User: The target is a Pseudomonas peptidase C39 domain-containing protein: MPKTPMIRQTTSNGCAWACIQMILCSHSFEPTLHLPIIPKKITDGIKKVSIRDLSSTFRLYGLRVRSWWLHEHELKNLTLPSIILFGKNHYAILVETNEQFSLIKDPRRGYLRISKTALDRLFGNIAIEILSNKTRQQSNRHS
The starting minibinder is: MTNEEAKKVAVEFLEKNKDEFVRPLDFYRENYIDDDGDDLDLDFSSMEVRWLFDPDSGEDYFLAIWKGLRFGIFIDDDGSYRLLYDDEDFDQ

Predicted complex (target, then binder):
Amino acid sequence: MPKTPMIRQTTSNGCAWACIQMILCSHSFEPTLHLPIIPKKITDGIKKVSIRDLSSTFRLYGLRVRSWWLHEHELKNLTLPSIILFGKNHYAILVETNEQFSLIKDPRRGYLRISKTALDRLFGNIAIEILSNKTRQQSNRHS
Amino acid sequence: MTNEEAKKVAVEFLEKNKDEFVRPLDFYRENYIDDDGDDLDLDFSSMEVRWLFDPDSGEDYFLAIWKGLRFGIFIDDDGSYRLLYDDEDFDQ
């Protein structure tokens, strides 16, 4: 049962890389043992990292990725931990959310416990859901 | 639901809520397609639609293919919606 560690960004644009590391650890990937080649534009924290680059990075590790536009009240339905747009142009990890509070691992500010109202105000409508790599049962539906 | 029926439902929903879709679709273009084109012409008549099932959530949804964009539309019971921008399972 791996837990999501708290990892801080080391540069002003390093939030994406910090979030990637936290998520990879929660999926039992150890940085020293599993080192796919990740582009330097993602790891060096110089430029902002796009949602597409985030998604592509997780796919290098064989993880499924789903990117959503949704409202704050829909976050409770996602597989957590997830990456969220938190404030303007900033990524953070949503670890837990319920009717009373949300737990956020923010590369800039650290581990946060915030109210539902605060999350609703700060959430930028974008969530990146990372799922374990498992065979899922599919059904084709034609109505 | 047939795909023809699904197209009718999805297009009507998008037309009814057109103003609400400007920002989500522009965000998708900017961040997934890297498209520097002009503002979207929100004419959804050319949209292709498939009625699909999402086993992760247990929900039916509409896969929309429109002007180079490919996204899932999930319509909730209260009339609100969610968009799924990026799912490997859409169509490999």
Where do they meet?

Reply: The binder's fourth strand pairs with the target's R64–W69 strand. Nearby on the target are hydrophobic I51 and I126, basic R59 and acidic E74. All structures and binding effects here are computational predictions, with no experimental measurements behind them.

User: Binder Y85, on strand 4, pairs with target S67 and packs against S67 and W69. Evaluate Y85->F: better, worse or equivalent?

Reply: A better predicted binder, and now the current lead. F85 keeps those contacts and adds target I126, whose greasy surface probably suits a ring without a hydroxyl.

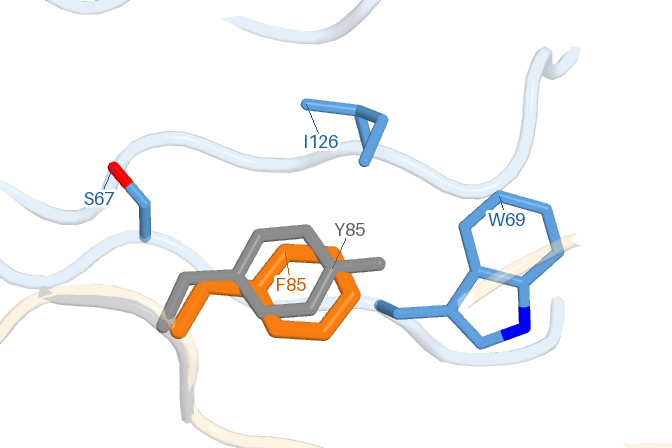
Y85->F beside target S67, W69 and I126, with the old side chain gray, the new orange and the target blue. The close-ups each come from a single predicted structure, whose polar contacts are dashed; the description keeps to bonds found in a majority of the models.

User: Strand 3's D76 sits near target E74. On strand 4, L83 pairs with target W69 and L84 packs against R66 and W68. Are D76->T, L83->Q and L84->I harmful or helpful?

Reply: Very harmful, the predictions suggest. No reliable pose emerges. Disturbing the pairing strand may be responsible, but no substitution is isolated.

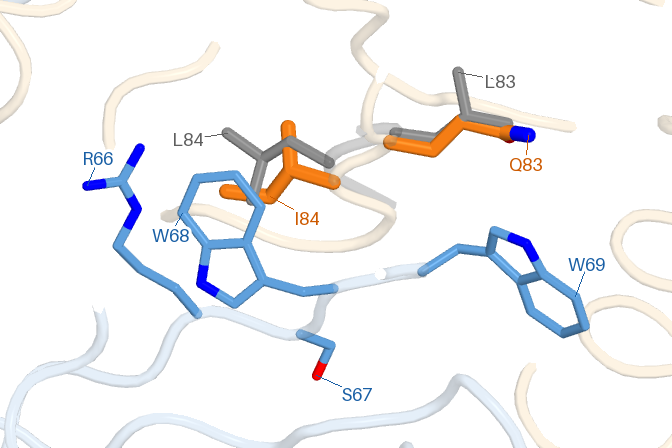
L83->Q and L84->I near target R66, W68 and W69.

User: Helix 1's F27 touches target I51, W69 and I126, loop D56 forms salt bridges with target R64 and R66, and strand 2's D60 grazes target H142. Would F27->L, D56->G and D60->E improve the current lead?

Reply: No, a predicted setback. L27 loses target I51, and neither G56 nor E60 holds a contact. Lost packing and lost charge could both matter.

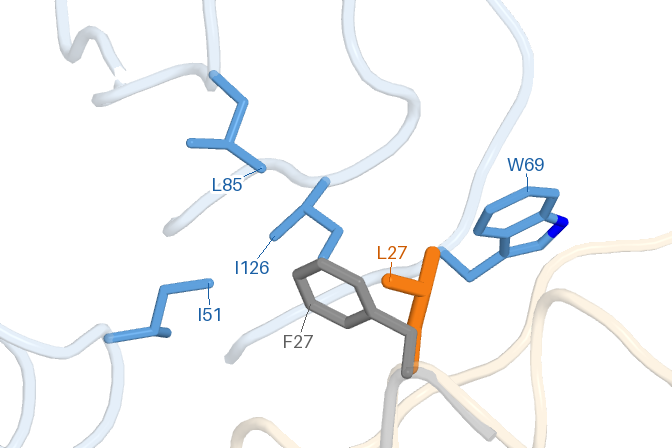
F27->L near target I51, W69 and I126.

User: Evaluate F27->H alone, at that same hydrophobic contact.

Reply: A worse predicted binder. H27 retains only target I126, suggesting that a smaller, polar ring covers this patch poorly.

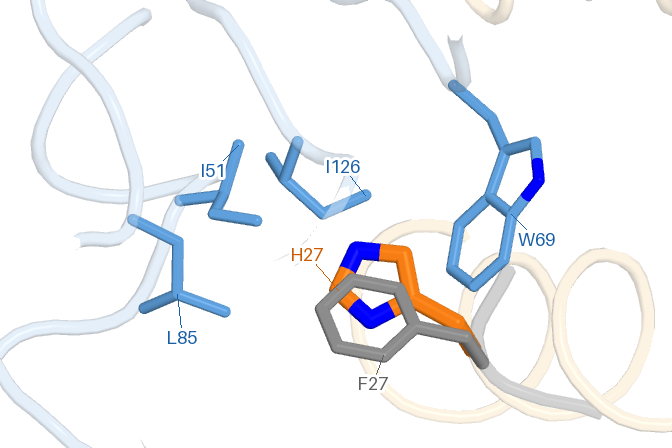
F27->H near target I51, W69 and I126.

User: Helix 1's R23 touches target W69 and hydrogen-bonds to N125. Strand 4's Y81 grazes target W69, H71 and E74, while L83 pairs with W69. Are R23->K, Y81->F and L83->I harmful or helpful?

Reply: Helpful, by prediction, so this candidate becomes the current lead. K23 loses the hydrogen bond, but F81 and I83 both pack against target W69. Better coverage of that indole may explain the joint gain.

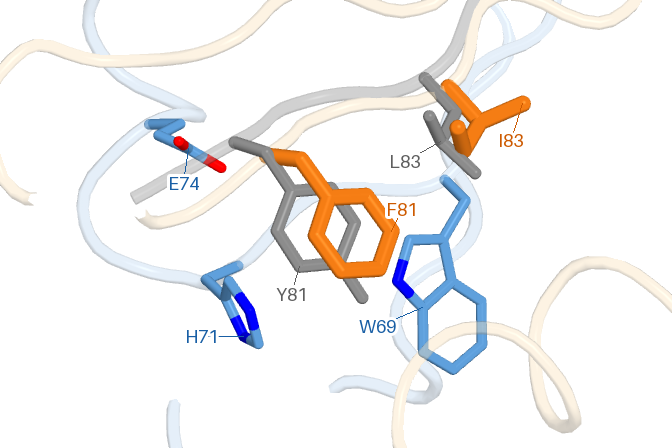
Y81->F and L83->I near target W69, H71 and E74.

User: K23 grazes target W69, I83 packs against it, and strand 1's D54 bridges to target R66. Would K23->L, D54->E and I83->V be an improvement?

Reply: No, a modelled setback. The W69 contacts persist and E54 even adds target R64, so the contacts leave this unexplained.

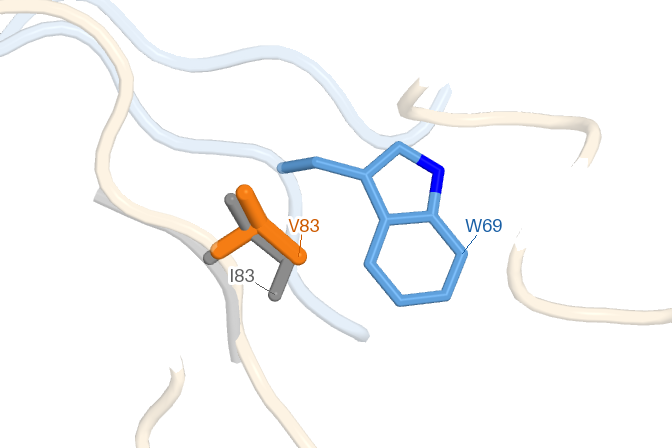
I83->V beside target W69.

User: On helix 1, P24 touches target W69 and E30 has no lasting contact. F85 packs against target S67, W68 and W69. Evaluate P24->L, E30->K and F85->M.

Reply: A worse predicted binder. L24 still touches target W69 and K30 stays free, while M85 keeps only its backbone pairing. Losing the flat ring is a plausible cause.

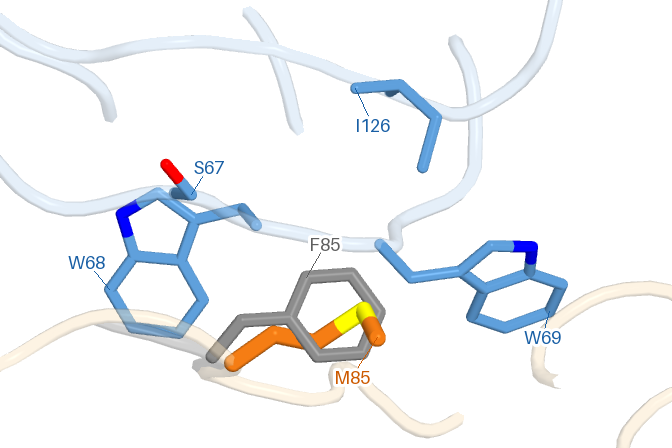
F85->M near target S67, W68, W69 and I126.

User: Helix 1's Y28 and loop M47 make no stable target contact, while loop D89 bridges to target R64. Are Y28->I, M47->I and D89->N harmful or helpful?

Reply: Helpful in the model, giving a new current lead. Neither isoleucine engages the target, and N89 only grazes R64. Elsewhere, F85 trades target W69 for I51 and I126, and binder D86 gains a hydrogen bond to target S55. The benefit may be indirect.

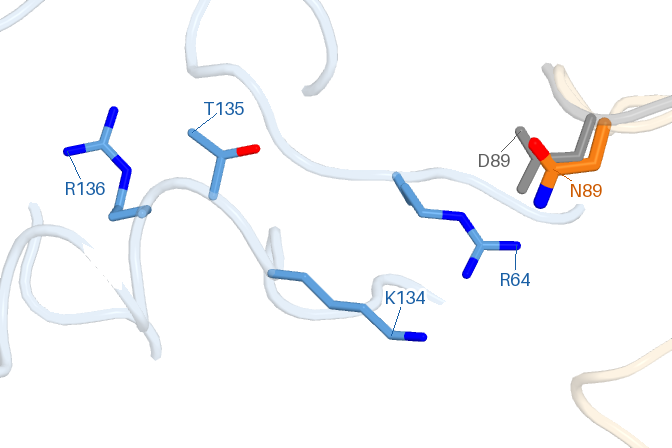
D89->N near target R64 and R136.

User: F27 now rests on target I51 and I126. Would F27->W improve things?

Reply: No, a predicted lateral change, so F27 stays. W27 keeps both contacts, suggesting that either large aromatic fits.

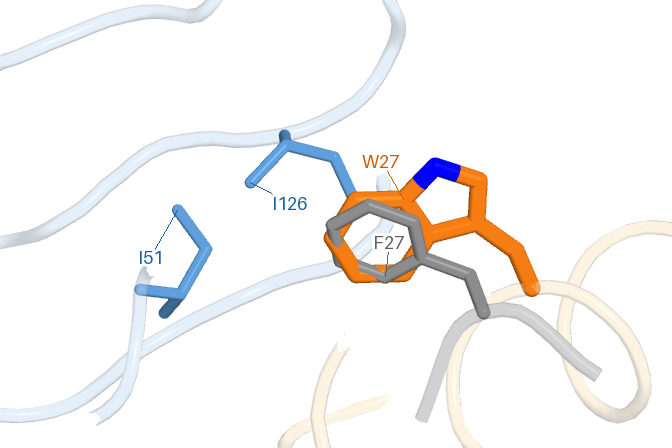
F27->W beside target I51 and I126.

User: Loop residues D56 and D87 each bridge to target R64 and R66, and strand 3's F74 touches target W68. Evaluate D56->E, F74->L and D87->L.

Reply: A worse computed binder. L74 still touches target W68, but E56 bridges only to R64 and L87 disengages. Weaker charge pairing with target R66 may contribute.

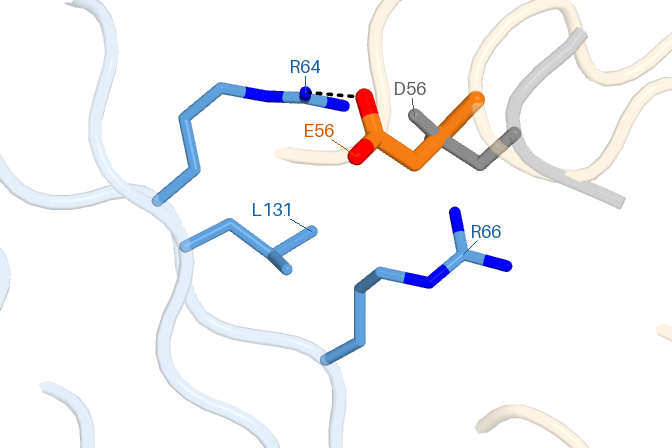
D56->E near target R64 and R66.

User: P24 touches target W69, and D76 sits near the like-charged target E74. Strand 4's R82 bridges to that glutamate and packs against target W68 and L70. Are P24->V, D76->N and R82->W harmful or helpful?

Reply: Neither, by prediction, so the current lead stands. V24 keeps its contact, N76 hydrogen-bonds to target E74, and W82 extends its packing to target N77. Those gains may offset the lost salt bridge.

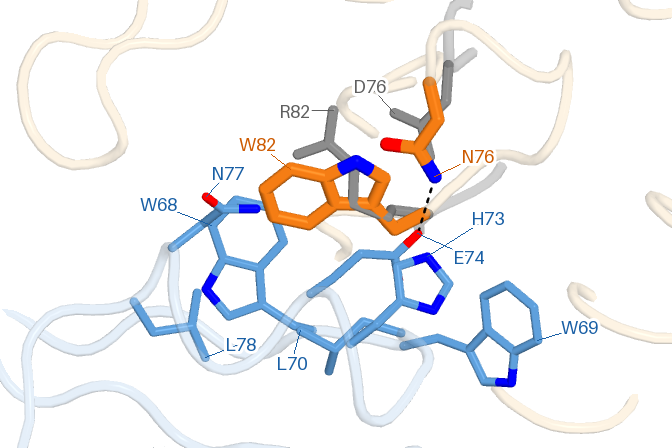
D76->N and R82->W near target W68, L70, E74 and N77.

User: P24 contacts target W69, D54 contacts R66, and L84 lies across R66 and W68. Would P24->I, D54->E and L84->S be an improvement?

Reply: No, a large predicted setback. The pose shifts. I24 and E54 keep their partners, but S84 loses target R66. Both candidates replacing L84 fare very poorly, so leucine's shape may matter, though neither isolates it.

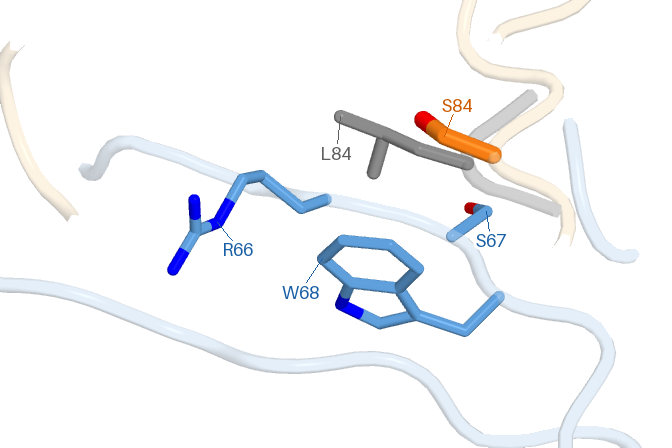
L84->S near target R66 and W68.

User: Helix 1's N31 grazes target S50, I51 and R52. D87 bridges to target R64 and R66, and loop E88 to R59. Evaluate N31->K, D87->Q and E88->N.

Reply: Predicted equivalent, and not carried forward. K31 loses contact, while Q87 hydrogen-bonds to target R66 and N88 to R59. Neutral polar groups can apparently stand in for these acids.

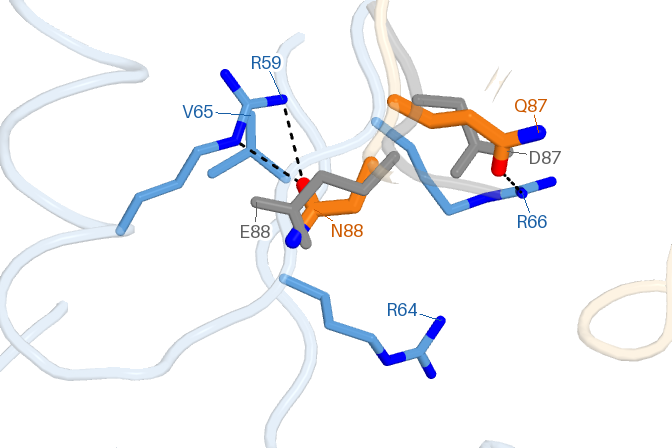
D87->Q and E88->N near target R59, R64 and R66.

User: N31 and D87 sit as before, and R82 still bridges to target E74. Are N31->T, R82->I and D87->N harmful or helpful?

Reply: Very harmful, according to the model. T31 grazes target R52, while I82 and N87 retain packing but lose their salt bridges. Unlike the earlier W82 and Q87, they add no packing or hydrogen bond in return, which may explain the difference.

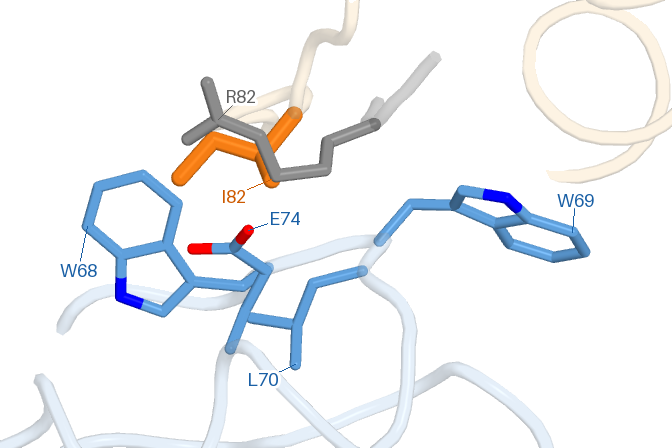
R82->I near target W68, L70 and E74.

User: K23 touches target W69, I83 pairs with its backbone, and D54 bridges to target R66. Would K23->V, D54->E and I83->Y improve the current lead?

Reply: No, a large computed setback. V23 only grazes target W69, Y83 packs against it, and E54 adds target R64. Binder D56 loses target R66, and binder D78 approaches the like-charged target E74. Either might hurt, but the cause is unclear.

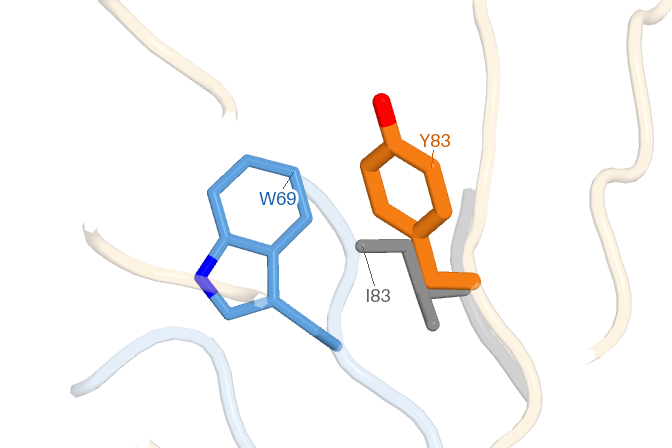
I83->Y beside target W69.

User: Strand 4's D86 bonds to target S55, R59 and the S67 backbone. D56 bridges to target R64 and R66, and E88 to R59. Evaluate D56->E, D86->M and E88->K.

Reply: A worse predicted binder. The pose shifts, M86 and K88 disengage, and E56 loses the R66 bridge. Replacing two acids beside target R59, one with a positive charge, probably contributes.

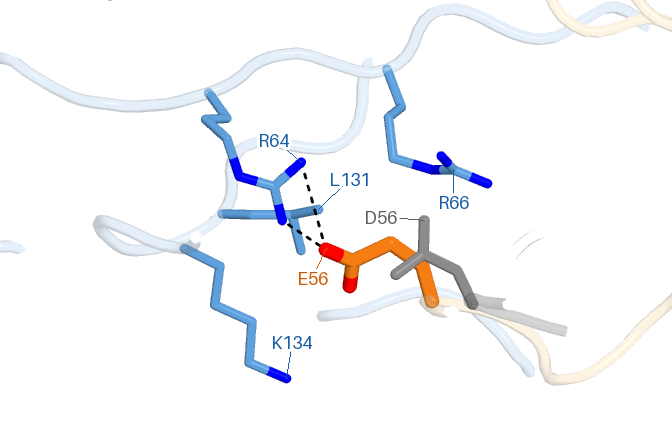
D56->E near target R64 and R66.

User: Helix 1's Y32 packs against target R52 and forms a backbone hydrogen bond with it. Is Y32->F harmful or helpful?

Reply: Neither, the predictions suggest, so Y32 stays. F32 keeps both interactions and adds target I51. The hydroxyl seems dispensable.

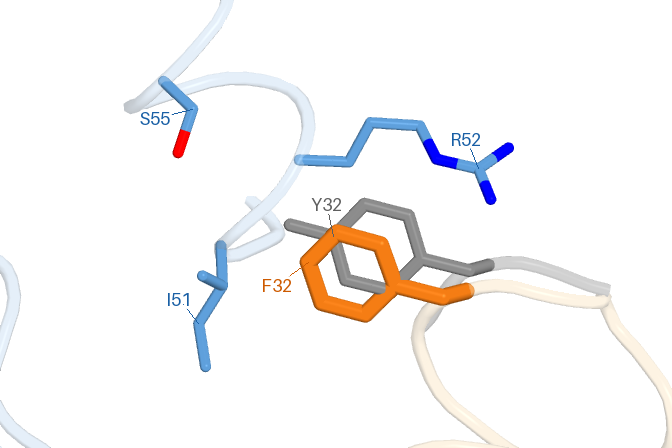
Y32->F near target I51, R52 and S55.

User: Which design is best overall, and what does this target want?

Reply: The best carries R23->K, Y28->I, M47->I, Y81->F, L83->I, Y85->F and D89->N. It is predicted to bind far better than the start, with a confidently modelled interface.

Its sequence is: MTNEEAKKVAVEFLEKNKDEFVKPLDFIRENYIDDDGDDLDLDFSSIEVRWLFDPDSGEDYFLAIWKGLRFGIFIDDDGSFRILFDDENFDQ

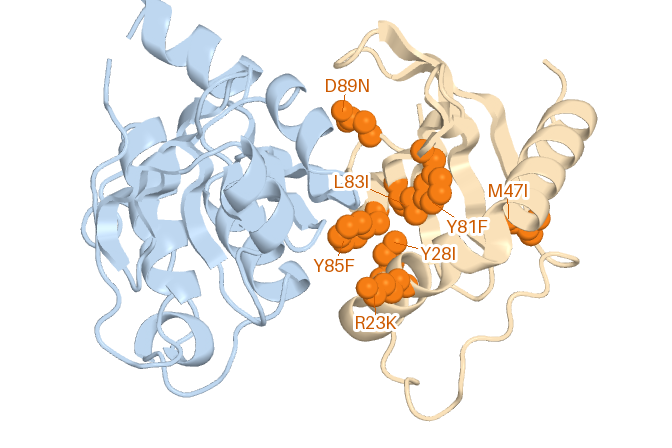
The final complex, with the target pale blue, the binder pale orange and substituted side chains as orange spheres.

The predictions favor a binder strand paired with target S67 and W69, carrying I83, L84 and F85, with leucine lying across target R66 and W68. Target I51 and I126 suit phenylalanine at binder position 85 and phenylalanine or tryptophan at 27. Binder position 32 accepts tyrosine or phenylalanine.

Around that core, they favor binder D54, D56 and D86 facing the target's arginines, acids or suitable hydrogen-bonding groups at 87 and 88, and a large residue such as arginine at 82, beside target E74.

Histidine at binder position 27 is predicted to weaken binding on its own. Replacing L84 or F85, lengthening D54 or D56, and removing the acid at 86 also look risky, though that evidence comes only from combined substitutions.